# Interface edits in a minibinder designed against MraZ

The target was the transcriptional regulator MraZ from Bacillota.

Target sequence: MSRCLSGEYEHKLDAKGRLIMPLKLRAELGESFMVTKGIDKCLYVYSNEEWESFVEKLNKLPITNRTARTFKRRFLSGAVKCEPDGQGRILLSPKQREYAEIDKDVIIIGNGEKAEIWSKANWEGEENVTDDESMAELADKLDELDFSF

Starting binder sequence: SKEEKQKKIKEVIREIVEEKIEEYVKAYKELVKSGKLSEEGEKKFQELMDWKMDFLFPLEMGFLGAAMPLFLSLLDKLVEAAKKFREAVKEANN

The two are predicted to dock like this:
């Protein structure tokens, strides 16, 4: 817990699908790190240490639950070890770009224990989607959990 | 910041879910202690606890904006599991 990934960085993919990872993030992530599919339409980036912690959490999910198995499959099967090149760039595979809906414009954020790679369009949309109506629906469903008959 | 606000909201949601599910845990323990819980009731309680984990784990990871449909879908399943266990509690007490 001594590492804290932070900041928001705007970059573009090059013609080969390479993305500069900001130096401040690479300093905390290390010389190699893990990239996997996010729960949102984005990619998650973990240091090797934080990746091991994340895998431990995944392994605690009940294997008898179909939803839990699907989450584990998503995160484990899509995980790729990345090493930045001499210019600090990583290659995003076509599958990674398709999943995250990334074309050219990218926003990279630090989110404490991980970094996230977003298409700029999705990132800007994410800021506009957290609204009162969705929160009210969530609150109503939480009330349905009350232990009453 | 946007990140800090999201983290606080998620923490509140997590606390609410844990508090509400604790009442189910208390009811479960009482039925086990009294010998009233059927094997089917035991399965329904375990499914409830599984769905609690299935909801809370992705909640820690995603934004409440873009991932909200997923969170609402998972919460529906948690609510349904809770209703099924409430029915088992009602039957066990009658």
């Amino acid at each position: 817990m001594s590492r804290c990934l932070s900041g928001e960085y705007e970059h573009k993919l090059d013609a080969k699908g390479r993305l500069i990872m900001p130096l401040k993030l690479r300093a905390e992530l290390g010389e190699s790190f893990m990239v996997t599919k996010g729960i949102d339409k984005c990619l998650y980036v973990y240091s090797n240490e934080e990746w091991e912690s994340f895998v431990e959490k995944l392994n605690k999910l009940p294997i008898t639950n179909r939803t839990a198995r699907t989450f584990k499959r998503r995160f484990l099967s899509g995980a790729v070890k990345c090493e930045p090149d001499g210019q600090g760039r990583i290659l995003l595979s076509p599958k990674q770009r398709e999943y995250a809906e990334i074309d050219k414009d990218v926003i990279i954020i630090g989110n404490g224990e991980k970094a996230e790679i977003w298409s700029k369009a999705n990132w800007e949309g994410e800021e506009n989607v957290t609204d009162d109506e969705s929160m009210a629906e969530l609150a109503d469903k939480l009330d349905e959990l009350d232990f009453s008959f | 910041s946007k990140e800090e606000k999201q983290k606080k909201i998620k923490e509140v949601i997590r606390e609410i879910v844990e508090e509400k599910i604790e009442e189910y845990v208390k009811a479960y323990k009482e039925l086990v202690k009294s010998g009233k819980l059927s094997e089917e009731g035991e399965k329904k309680f375990q499914e409830l606890m599984d769905w609690k984990m299935d909801f809370l784990f992705p909640l820690e990871m995603g934004f409440l904006g873009a991932a909200m449909p997923l969170f609402l879908s998972l919460l529906d399943k948690l609510v349904e599991a809770a209703k099924k266990f409430r029915e088992a509690v009602k039957e066990a007490n009658n």

All structures and binding effects described here were predicted by computation, and none was measured.

## Design 1

Leucine was put in place of the binder's Met61, which lay in helix 2 against target Tyr44 and Phe54. For this binder, the edit was predicted to be binding-neutral, and it was not kept. Leucine retained Phe54 and a backbone hydrogen bond to Tyr44 while shifting toward target Ile39 and Phe75, apparently an even hydrophobic exchange.

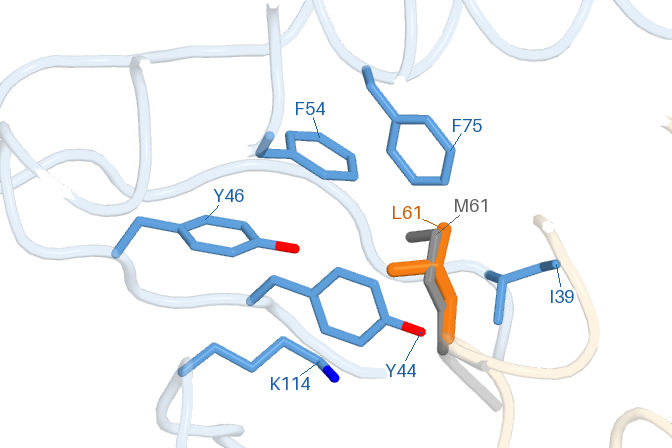
Leucine (orange) in place of Met61 (gray), with target residues including Ile39, Tyr44, Phe54 and Phe75 (blue). In every panel, a dashed line is a polar contact in that particular model; the discussion ignores those that don't recur across predictions.

## Design 2

Tyrosine was put in place of Phe57, a helix 2 residue touching target Leu58 and Leu61. Predicted affinity was preserved, and the parent sequence stood. The new ring met target Leu61 and Pro62, while binder Met61 took over the Leu58 contact, possibly compensating.

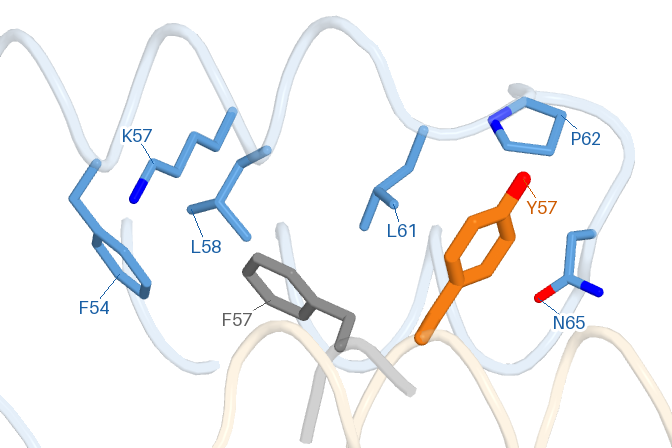
Tyrosine in place of Phe57, near target Leu58, Leu61 and Pro62.

## Design 3

This design carried arginine in place of Lys20 and phenylalanine in place of Glu60. Lys20, in helix 1, had touched target Leu142 and Leu145 and formed a salt bridge with Asp146; Glu60, in helix 2, had grazed target Lys57. Computationally, the variant bound far less favorably than the parent sequence and was discarded. It could not be placed reliably on the target, so contacts could not explain the loss or assign it to either edit.

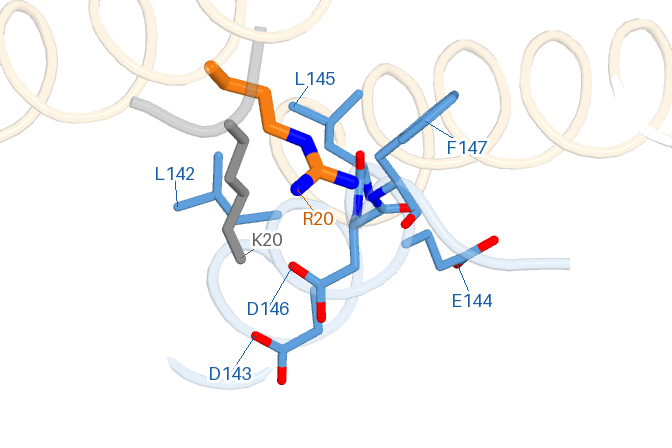
Arginine in place of Lys20, overlaid on the parent pose near target Leu142, Leu145 and Asp146.

## Design 4

Valine was put in place of Ile13, which rested on target Leu138 from helix 1. Its modelled binding was judged equivalent to that of the parent sequence, which was retained. Valine met target Leu142 instead, suggesting that either branched side chain suited this leucine-rich surface.

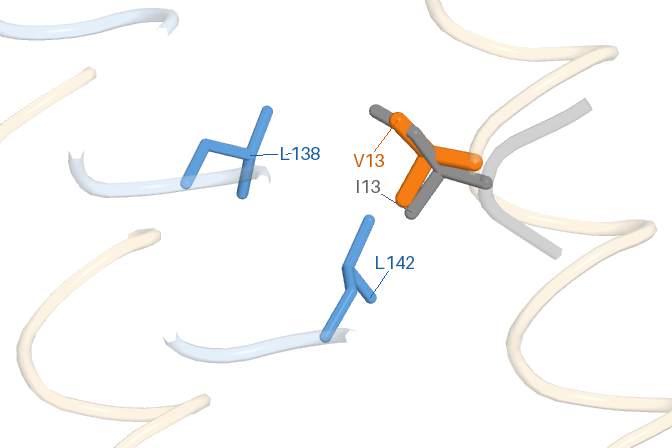
Valine in place of Ile13, beside target Leu138 and Leu142.

## Design 5

Leucine in place of Met61 was combined with serine in place of Phe63. Met61 had contacted target Tyr44 and Phe54, while Phe63, in the following loop, had lain against target Ile109, Trp118, Trp123 and Glu126. Compared with the parent sequence, this binder showed a gain in predicted affinity, and both edits were carried forward.

Serine gave up the ring's packing but kept the backbone hydrogen bond to target Asp40 and added a hydrogen bond to Glu126. The leucine touched target Ile39, Tyr44, Phe54 and Phe75, and binder Glu60 formed a salt bridge with target Lys57. Since leucine alone had been neutral, serine probably drove the gain, at least in this pairing, by offering a hydroxyl to an acidic neighbor.

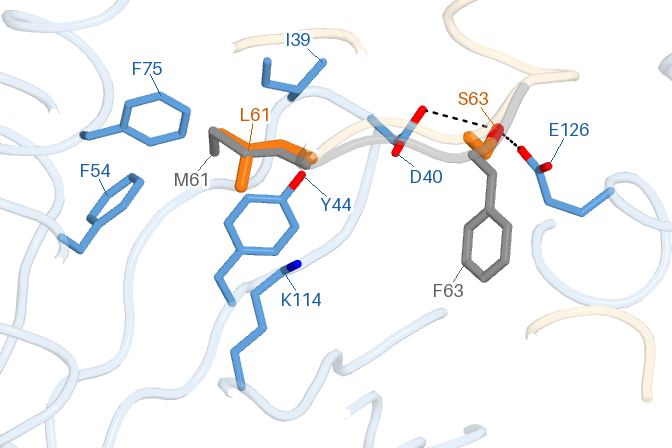
Leucine and serine in place of Met61 and Phe63, near target Asp40, Tyr44, Phe54 and Glu126.

## Design 6

The edits were tyrosine in place of Glu60, the partner of target Lys57, and histidine in place of Leu72, which met target Glu137, Leu138 and Lys141 from helix 3. Together they were predicted to hinder binding severely and were dropped. No dependable model of the complex emerged. Losing either the salt bridge or the hydrophobic packing may have mattered, but the edits were not separated.

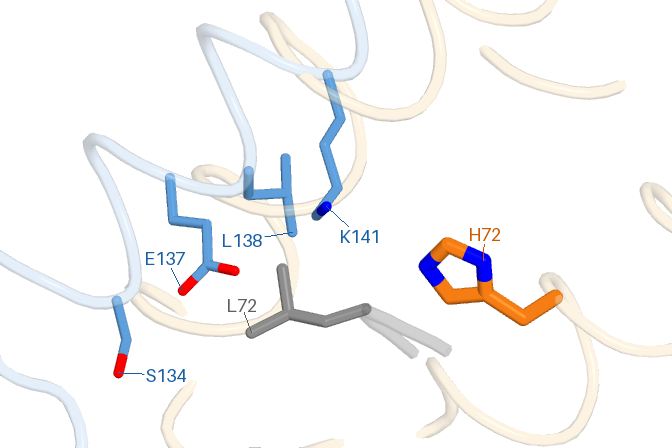
Histidine in place of Leu72, overlaid on the parent pose near target Glu137, Leu138 and Lys141.

## Design 7

Isoleucine was put in place of Lys2, which touched target Trp123, and tryptophan in place of Leu75, which touched target Lys141 and Leu142 from helix 3. With both edits, predicted affinity fell sharply, and the parent sequence stood. The binding geometry was uncertain. Tryptophan may have crowded the target helix, although the edit in helix 1 could also have contributed.

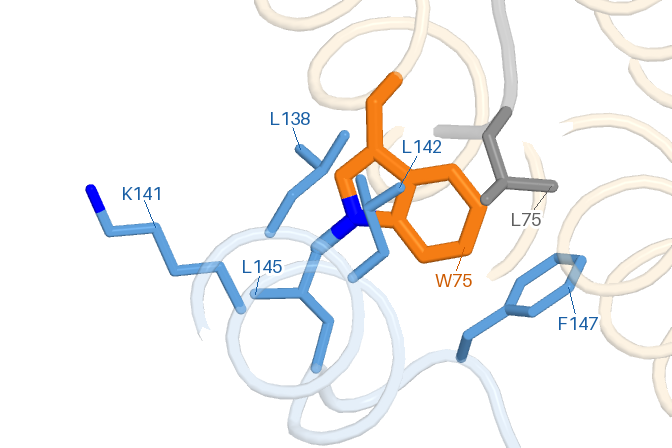
Tryptophan in place of Leu75, near target Leu138, Lys141, Leu142 and Leu145.

## Design 8

Isoleucine was put in place of Asp54, a helix 2 residue hydrogen-bonded to target Asn65. Computationally, this binder bound far more favorably than the parent sequence and replaced it. Isoleucine nestled against target Pro62, Asn65, Thr67 and Ala68, and binder Trp51 also reached Thr67. Covering this partly nonpolar patch, with no carboxylate to strip of water, probably outweighed the lost hydrogen bond.

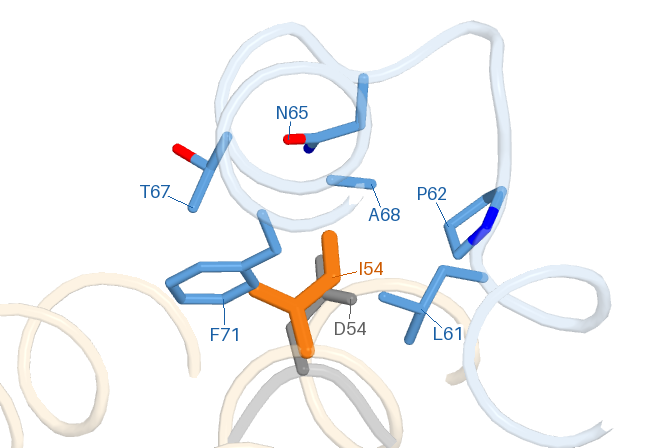
Isoleucine in place of Asp54, with target Pro62, Asn65, Thr67 and Ala68.

## Design 9

Serine was put in place of Ala66, a loop residue that touched target Asp40 and bonded through its backbone to Glu126. Against the parent sequence, its modelled binding was judged better, and the edit was kept. Serine preserved the backbone bond and added hydrogen bonds to both acidic residues, likely securing the loop with little extra bulk.

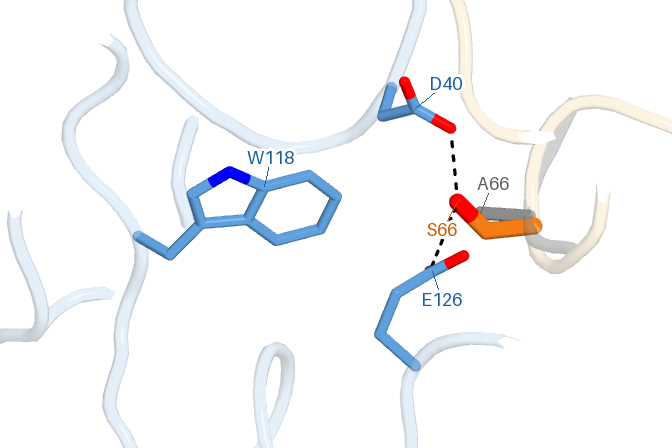
Serine in place of Ala66, with target Asp40, Trp118 and Glu126.

## Design 10

Methionine was put in place of Leu64, a loop residue without persistent target contact. The binder showed essentially no change in predicted affinity, and the parent sequence was retained. Methionine only brushed target Val129, Thr130 and Met135, presumably too lightly to matter.

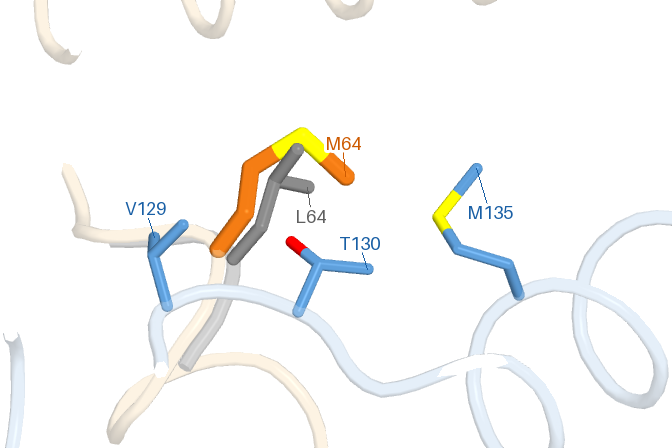
Methionine in place of Leu64, near target Val129, Thr130 and Met135.

## Design 11

Asparagine was put in place of Gly62, a loop residue that skimmed target Ile39, Asp40 and Tyr44. The edit was predicted to hinder binding and was rejected. Asparagine leaned on Ile39, but binder Ser63 lost its backbone bond to target Asp40, and helix 3 lost its contact with target Phe71. Glycine's small size or flexibility may have been needed to seat the loop.

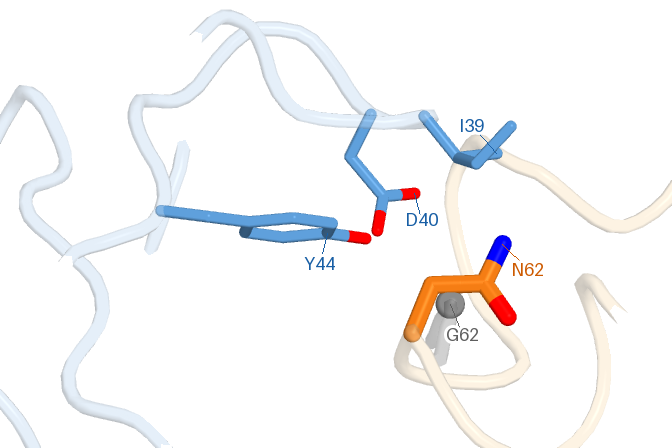
Asparagine in place of Gly62, beside target Ile39, Asp40 and Tyr44.

## Design 12

Arginine was put in place of Lys83, which formed a salt bridge from helix 3 to target Glu144. With this edit, computed affinity held steady, and the parent sequence stayed. Arginine made no lasting target contact, implying that the bridge had contributed little.

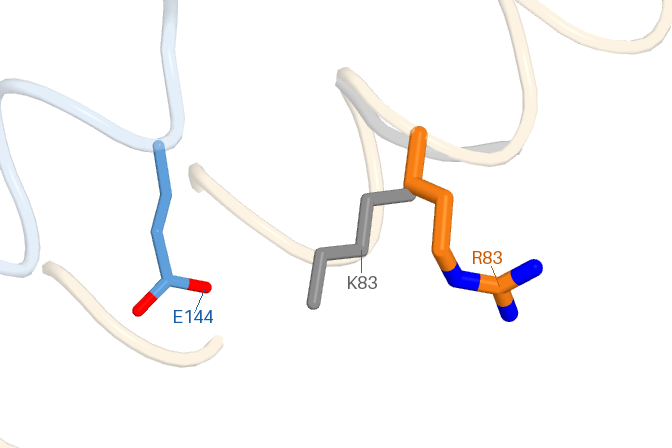
Arginine in place of Lys83, near target Glu144.

## Design 13

This design carried valine in place of Tyr24 in helix 1 and lysine in place of Arg86 in helix 3. Both original residues had touched target Phe147 and hydrogen-bonded to the backbone of the target's tail, Tyr24 at Leu145 and Asp146, and Arg86 at Glu144, Asp146 and Ser148. Computationally, the variant bound less favorably than the parent sequence and was set aside. Both replacements still reached Phe147, but those hydrogen bonds vanished, as did binder Lys20's salt bridge. A looser hold on the tail was the likely cause, though neither edit was tested alone.

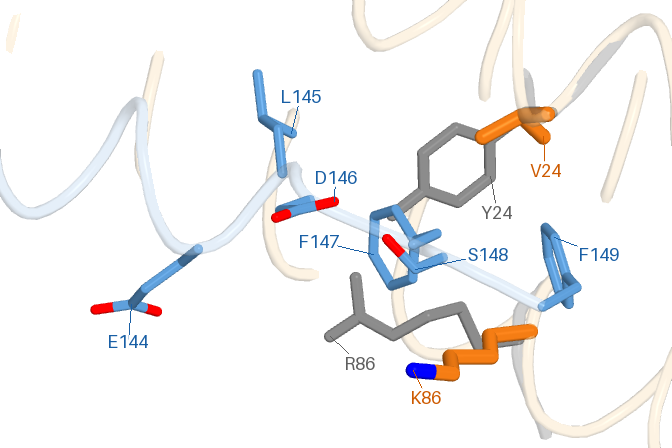
Valine and lysine in place of Tyr24 and Arg86, along target Glu144 to Phe149.

## Design 14

Isoleucine was put in place of Ala27, which faced target Phe147 from helix 1. Its predicted binding was judged equivalent to that of the parent sequence, and it was not adopted. Isoleucine reached no new partner, while binder Tyr24 and Arg86 lost some hydrogen bonding, perhaps offsetting any extra burial.

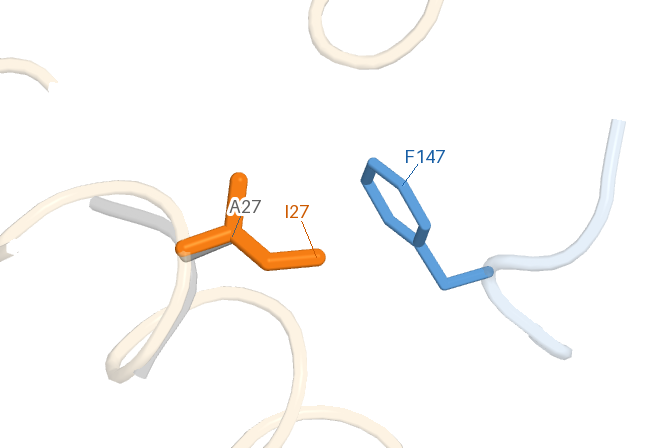
Isoleucine in place of Ala27, beside target Phe147.

## Design 15

Valine was put in place of Leu75, the helix 3 neighbor of target Lys141 and Leu142. Relative to the parent sequence, the binder showed no appreciable change in modelled affinity, and the edit was left out. Valine kept Lys141 and traded Leu142 for target Leu138, so a smaller aliphatic group appeared sufficient.

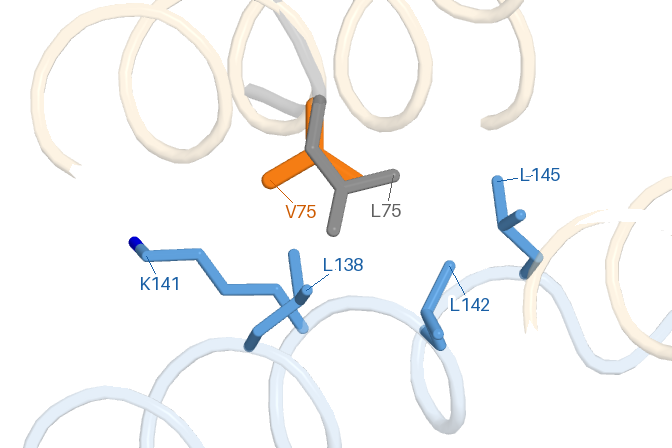
Valine in place of Leu75, with target Leu138, Lys141 and Leu142.

## Final sequence and target preferences

The best binder was design 9, carrying isoleucine in place of Asp54, leucine in place of Met61, and serines in place of Phe63 and Ala66. It was predicted to bind far better than the starting sequence, with a confidently modelled interface.

Final binder sequence: SKEEKQKKIKEVIREIVEEKIEEYVKAYKELVKSGKLSEEGEKKFQELMDWKMIFLFPLELGSLGSAMPLFLSLLDKLVEAAKKFREAVKEANN

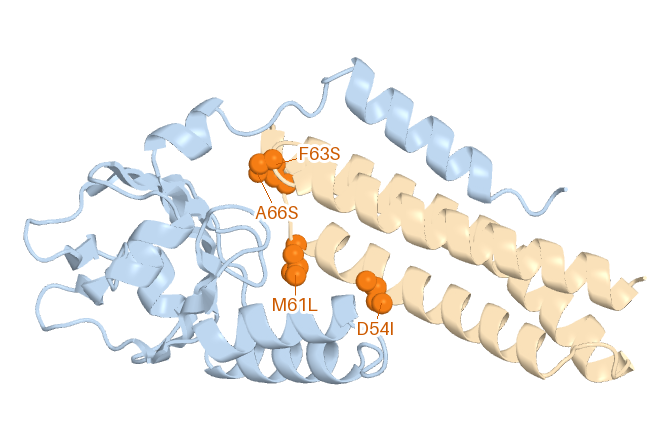
The final complex, with the target pale blue, the binder pale orange and the edited side chains as orange spheres.

The predictions favored a hydrophobic face on binder helix 2. Ile54, beside target Pro62 and Ala68, gave the largest gain, while binder Phe57, Pro58 and Leu61 covered the surface around target Ile39 and Phe54. In the adjoining loop they favored glycine at 62 and small hydroxyl side chains at 63 and 66, facing target Asp40 and Glu126.

Aliphatic residues at binder positions 13, 72 and 75 lined the target helix bearing Leu138, with valine tolerated at 13 and 75. Binder Tyr24 and Arg86 held the target's tail through hydrogen bonds to its backbone. The predictions argued against shortening that pair together or putting asparagine at 62. They also suggested caution with aromatics at 60 and tryptophan at 75, although those large losses arose only in paired edits and had no established cause.